Side-chain substitutions in a minibinder against RsfS

The starting design is a 67-residue helical minibinder that rests its first and third helices against the ribosomal silencing factor RsfS. All structures and binding effects here come from computation, not measurement.

Target sequence: MTATNHALQLAKAAADAAEEKIAERVTAIDVSDQMPLTDVFVIASAPSERQIGAIVDEVEDRLRELGSKPIRREGERDGRWVLIDFGDIIVHIQHEDEREYYALERLWKDCPEIDLTAIESPARPGASSSPDGSDGSDGSDGSGATP

Starting design: DREEKMYRKLFRFLVSKALRLLKRNSGDPVAAAEFLRKLDELVNSDDKVTEAKVKELLKIMKDYANQ

Backbone model:
Amino acid sequence: MTATNHALQLAKAAADAAEEKIAERVTAIDVSDQMPLTDVFVIASAPSERQIGAIVDEVEDRLRELGSKPIRREGERDGRWVLIDFGDIIVHIQHEDEREYYALERLWKDCPEIDLTAIESPARPGASSSPDGSDGSDGSDGSGATP
Amino acid sequence: DREEKMYRKLFRFLVSKALRLLKRNSGDPVAAAEFLRKLDELVNSDDKVTEAKVKELLKIMKDYANQ
Repeated sequence: MTATNHALQLAKAAADAAEEKIAERVTAIDVSDQMPLTDVFVIASAPSERQIGAIVDEVEDRLRELGSKPIRREGERDGRWVLIDFGDIIVHIQHEDEREYYALERLWKDCPEIDLTAIESPARPGASSSPDGSDGSDGSDGSGATP
Repeated sequence: DREEKMYRKLFRFLVSKALRLLKRNSGDPVAAAEFLRKLDELVNSDDKVTEAKVKELLKIMKDYANQ
């Protein structure tokens, strides 16, 4: 059993989103032989909770453009560990320290890794005109005053 | 303990997928009843949630999907 083309397109879009927000070690694993209902597990990490939140936001935006919305979420969006069920794929974003300690990829060691460089990025509506300045719009995430 | 907390979150997440699989793939009521029994037993066990428990859940789901 192998991941469908639709799942691969979603996985590539999620990976592109993560890389745009400078995620670390974006990995996609074909879990279709081991997990029903889900074809691809996309894993990425980042060095801060703020960056994790930015990655999650961008992944959700990119997948929404492809008609895919979250079914279920575990963890906090700007916490250290977030798991999002998009149906055909699952996206896992975590702090890089957590990734090194737990080696989550070990769970999927018998599953083939997907070569994301071999997959063409899905077209985005109006995408090629948007190198958006890079300095995040929500730079105030560090405000500890959210009573 | 952080490792167990991670596996607990993943386990809960996968139980949700398992219940969704049950709803979708219910054409054999005997198989569905057995799947639910195994799932309930695993969910209610007192065991720590470890990699092994997560793998057991995945195996139960895969076996059911292949029926």

Helix 1 runs from target Y102, past W81 and L83, to the loop carrying P36 and L37, with binder K17 forming a salt bridge to target D85 along the way. Helix 3 lies against target R106, L107 and W108 and reaches D33 and P36. Each variant is built on and compared with the current lead, the best design so far.

1. R2K and L10F both change helix 1, where R2 pairs with target E98 and touches Y102, and L10 only grazes target W81, L83, L104 and L107. The variant shows greatly improved predicted binding and becomes the current lead. K2 keeps only the Y102 contact, while F10 nestles among target F41, L83, L104, L107 and W108. The ring plausibly fills a hydrophobic hollow better than leucine, although neither substitution is tested alone.

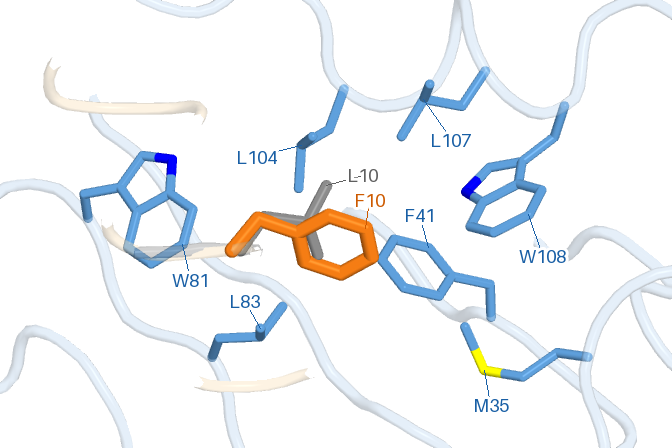
L10F with target F41, L83, L104, L107 and W108, showing the old side chain in gray, the new in orange and target residues in blue. The close-ups each come from a single predicted structure, whose polar contacts are dashed; only those that persist from model to model count as bonds in the text.

2. V54Y replaces a helix 3 valine that touches target L107. The substitution is predicted to weaken binding sharply and is dropped. Tyrosine finds no new partner, and binder K2, E3 and M6 lose contacts with target Y102, R106 and L104, respectively. Its bulk probably displaces the neighboring start of helix 1.

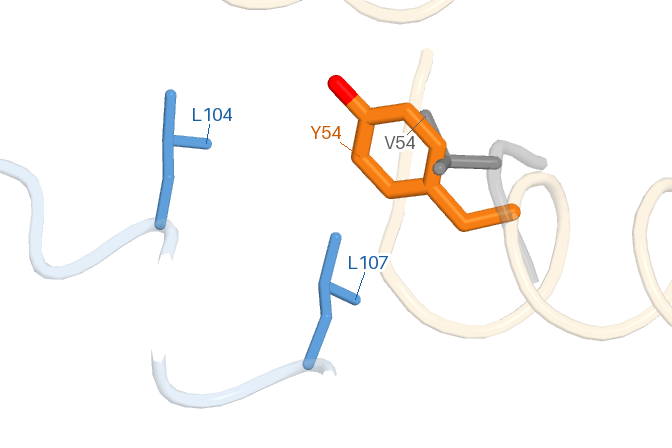
V54Y beside target L104 and L107.

3. K62G removes a helix 3 side chain that forms a salt bridge with target D33 and a hydrogen bond to its backbone. According to the structural model, binding decreases greatly, so K62 stays. Glycine loses both interactions and scarcely reaches target P36. The cost may come less from those particular bonds than from having no side chain, which leaves a gap and tends to destabilize a helix.

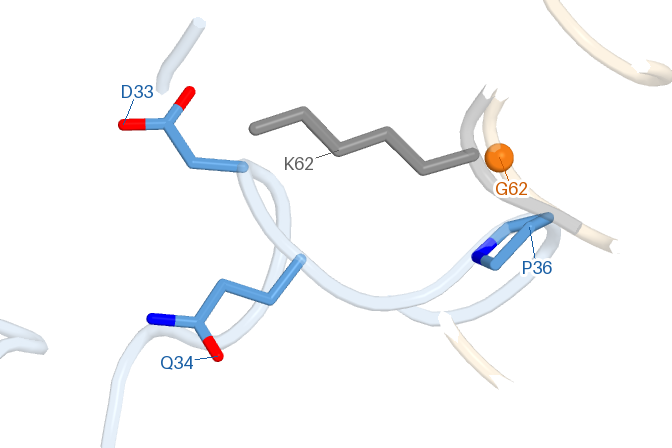
K62G near target D33, Q34 and P36.

4. F10L takes the ring out of the hollow around target F41 and W108, and A33D changes a helix 2 residue with no stable target contact. This binder is computed to be looser than the current lead and is set aside. L10 retains only target L104, and binder D33 remains off the interface. Lost hydrophobic contact is the likely cause, though A33D may contribute.

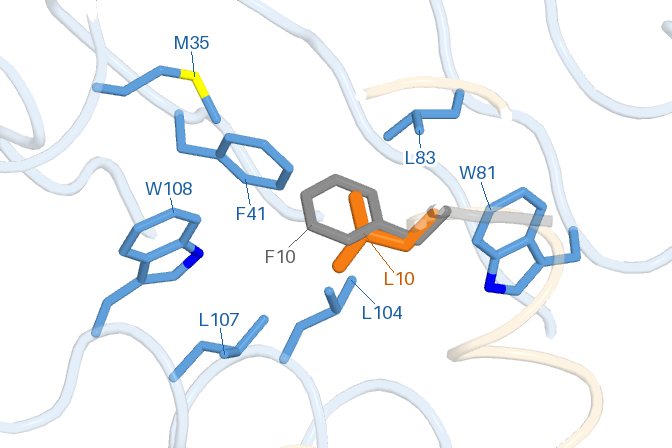
F10L among target F41, L83, L104, L107 and W108.

5. R20Y changes a helix 1 residue lying against target I71, while K62G again removes the link to target D33. The variant shows a large loss in predicted affinity, and neither substitution is kept. Y20 still meets I71, but binder K2, E3 and M6 all leave target Y102. Since K62G is very costly alone, the effect of R20Y is unclear.

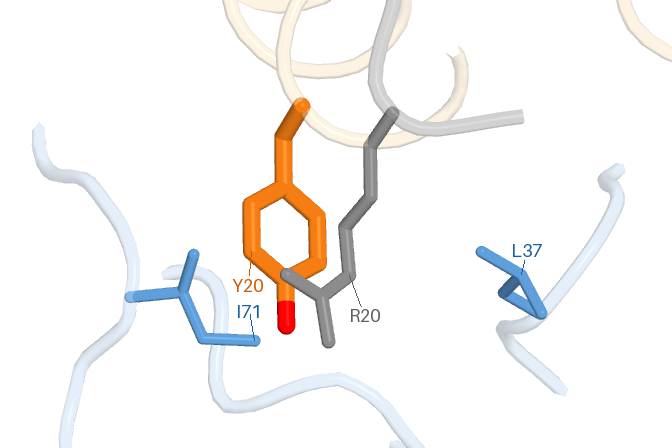
R20Y beside target L37 and I71.

6. F13L shrinks a helix 1 residue that contacts target L83, D85 and I90. With this substitution, recognition of the target is expected to improve, and the variant becomes the current lead. L13 touches target R72 and D85, binder K2 gains a salt bridge to target E98, and binder K9 reaches target E74 and G75. The smaller side chain may let the helix settle more comfortably.

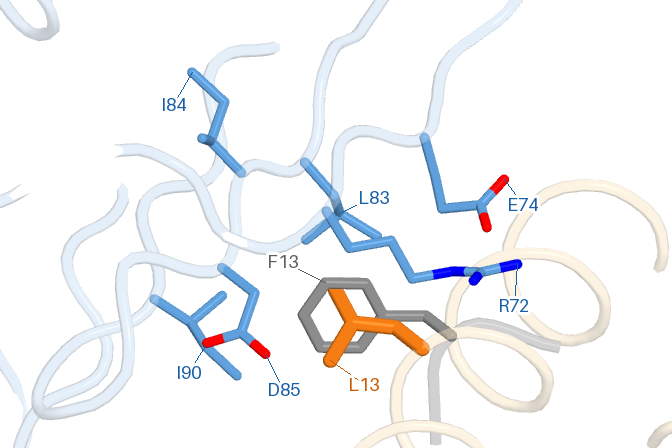
F13L with target R72, L83, D85 and I90.

7. K9D reverses the charge of a helix 1 residue that touches target E74 and W81 and hydrogen-bonds to the G75 backbone. The variant shows improved predicted binding and is carried forward. D9 accepts a hydrogen bond from W81, and binder K5, R12 and L13 gain contacts with target W81, E74 and I90, respectively. This closer fit apparently outweighs both the like charge of E74 and the loss of binder K62's salt bridge.

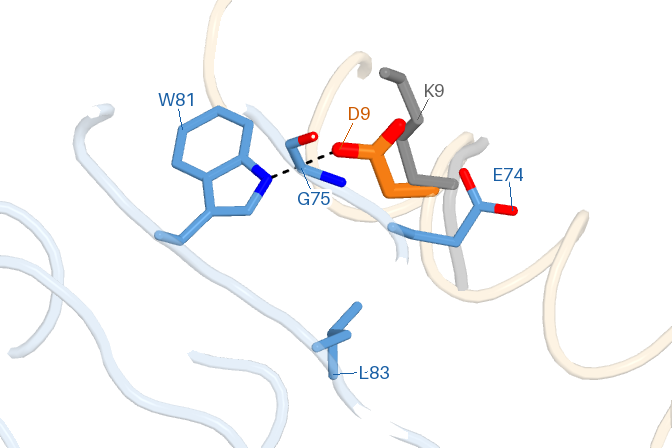
K9D near target E74, G75 and W81.

8. D9R puts a long, positive side chain in place of the aspartate bonded to target W81. It weakens modelled binding, so D9 stays. Arginine lies against target G75 and W81 without the hydrogen bond, and binder K5 and L13 lose their new contacts. Fit seems to matter more here than complementing the charge of target E74.

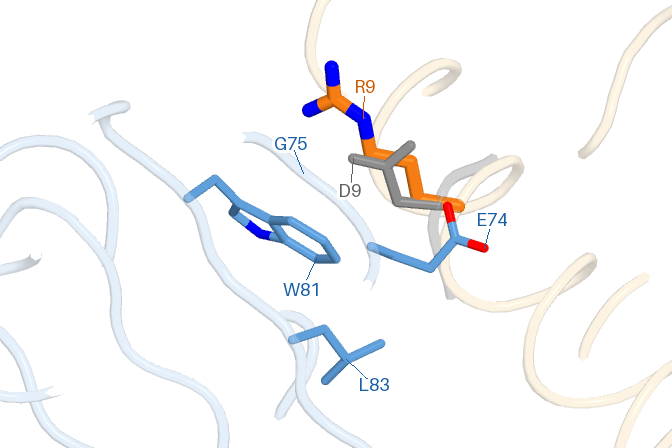
D9R near target E74, G75 and W81.

9. F10Y adds a hydroxyl to the ring surrounded by target M35, F41, L83, L104, L107 and W108. In the model, binding decreases, and F10 is retained. Tyrosine keeps all these neighbors except M35, while binder E3 loses its salt bridge to target R106. A polar group is probably costly to bury in so oily a pocket.

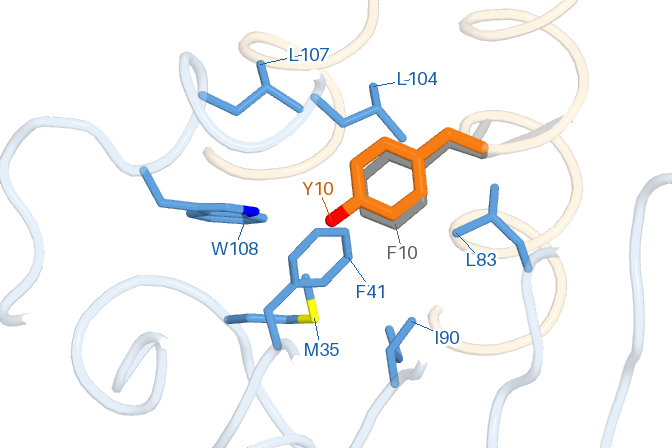
F10Y among target M35, F41, L83, L104, L107 and W108.

10. E51F replaces a helix 3 glutamate paired with target R106. Predicted binding is about level with the current lead, which stands. F51 rests against target R106 and L107, but neither it nor binder E3 now forms a salt bridge with R106. New nonpolar contact may roughly repay the lost charge pairing.

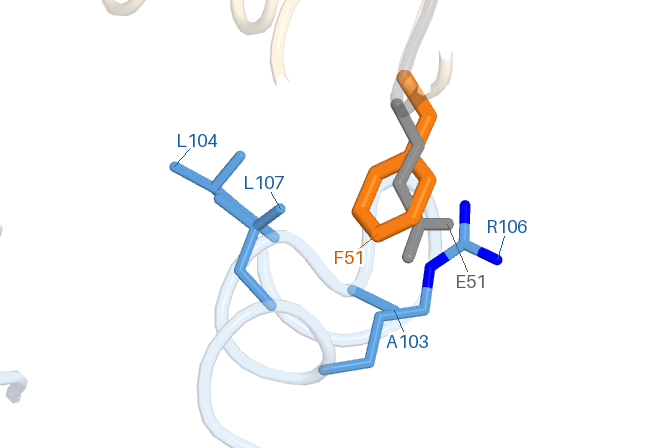
E51F beside target R106 and L107.

11. K2E reverses a charge paired with target E98, and D9E lengthens the acid bonded to target W81. Together they give a large loss in computed affinity and are discarded. E2 still touches target Y102 but trades its salt bridge for proximity to the negative target E76. E9 touches W81 without a hydrogen bond. Repulsion and poorer fit could both contribute.

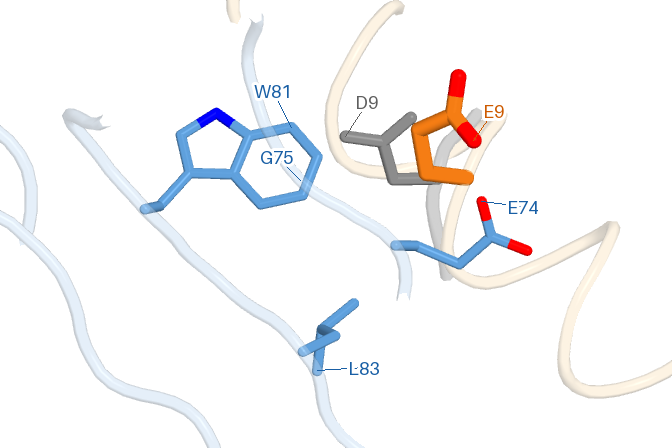
D9E near target E74, G75 and W81.

12. D9N swaps the aspartate beside target E74 and W81 for a neutral amide of similar size. Recognition is predicted to deteriorate, so the current lead is unchanged. N9 touches W81 but hydrogen-bonds to target E76 instead, and binder K5, R12 and L13 each lose contact with a target neighbor. Small size alone appears insufficient, perhaps because an amide can donate hydrogen bonds and so takes a different partner.

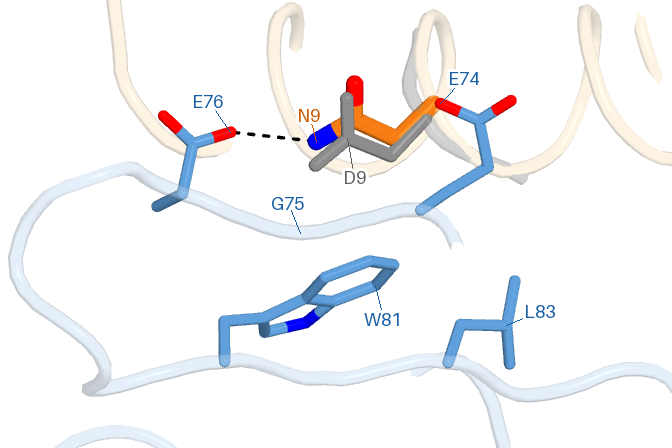
D9N with target E74, E76 and W81.

13. K62R replaces the lysine that now bonds only to the backbone of target D33. The variant shows essentially unchanged predicted binding and is not adopted. Arginine hydrogen-bonds to the backbone and side chain of target Q34 and touches P36, apparently exchanging one hold on this loop for a comparable one.

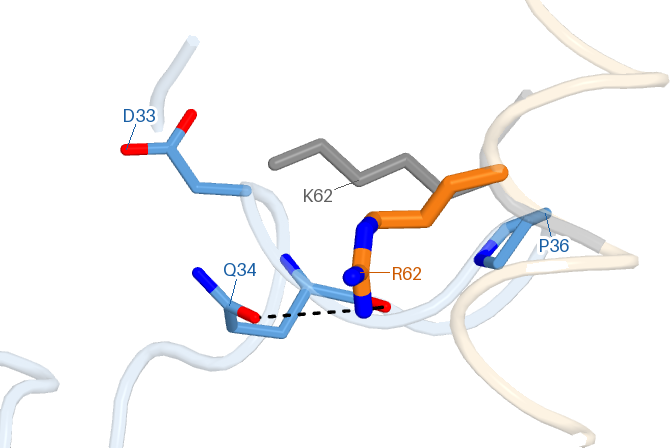
K62R near target D33, Q34 and P36.

14. A65F enlarges a residue that meets target P36 near the end of helix 3. It leaves computed binding about the same, and A65 stays. The ring also touches only P36, suggesting an edge position with room for bulk but little to gain from it.

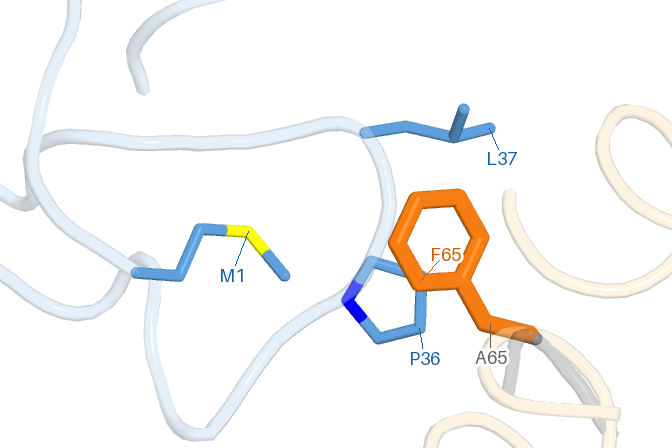
A65F beside target P36 and L37.

15. K62V puts a short, nonpolar side chain in place of the lysine bonded to target D33. According to the model, binding is largely unaffected, and K62 is kept. Valine loses the hydrogen bond but leans on target Q34 and P36. Compared with glycine, tried on an earlier lead, this suggests that having a side chain matters more than its charge.

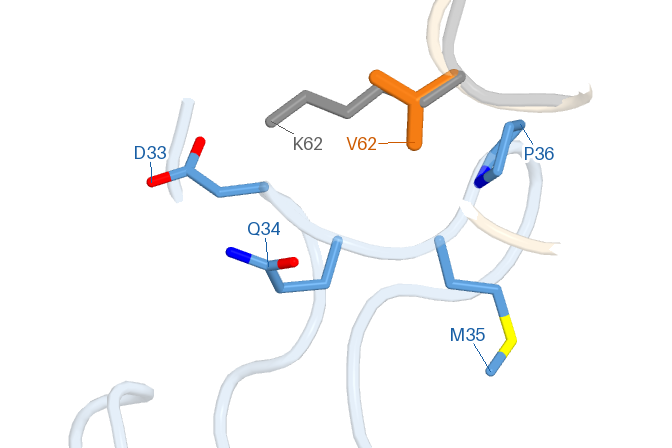
K62V near target D33, Q34 and P36.

16. D9E, now alone, extends the aspartate beside target E74 and W81 by one methylene. This binder is predicted to be looser than the current lead and is set aside. E9 keeps the W81 hydrogen bond but approaches the negative target D78, while binder K5 and L13 lose target W81 and I90. Charge and hydrogen bonding thus seem insufficient without aspartate's short reach. The larger loss in variant 11 suggests that K2E carries its own cost.

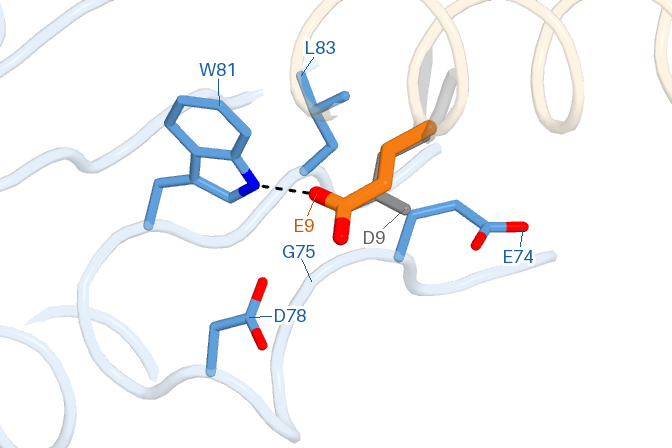
D9E with target E74, D78 and W81.

The best design overall is variant 7, which carries R2K, K9D, L10F and F13L. It is predicted to bind far better than the starting design, and its interface is modelled with confidence.

Final design: DKEEKMYRDFFRLLVSKALRLLKRNSGDPVAAAEFLRKLDELVNSDDKVTEAKVKELLKIMKDYANQ

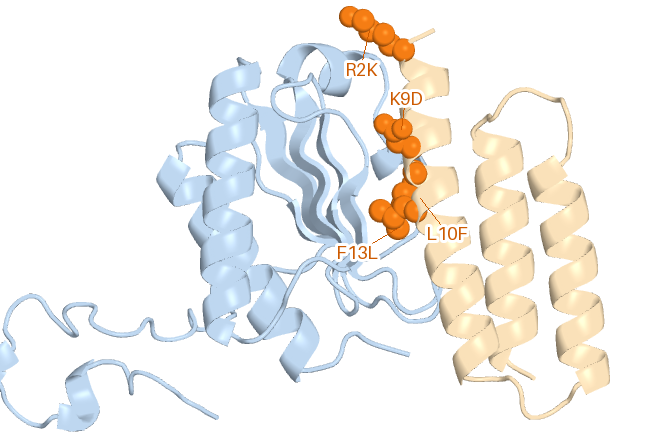
The final complex, with the target in pale blue, the binder in pale orange and the side chains changed from the start as orange spheres.

The predictions favor an interface carried mainly by helix 1. Phenylalanine at binder position 10 fills the hydrophobic pocket around target F41, L83 and W108. Leucine is preferred to phenylalanine at 13, and aspartate at 9 suits the surface by target W81 better than lysine, arginine, asparagine or glutamate. Position 2 appears better positive than negative, given its pairing with target E98. Binder K17 and R20 form salt bridges with target D85, though neither is tested alone.

On helix 3, the predictions favor compact valine at 54 and allow more freedom elsewhere: 51 and 65 tolerate phenylalanine, and 62 accepts lysine, arginine or valine. They argue against a hydroxyl on the ring at 10, a bulky tyrosine at 54 and glycine at 62.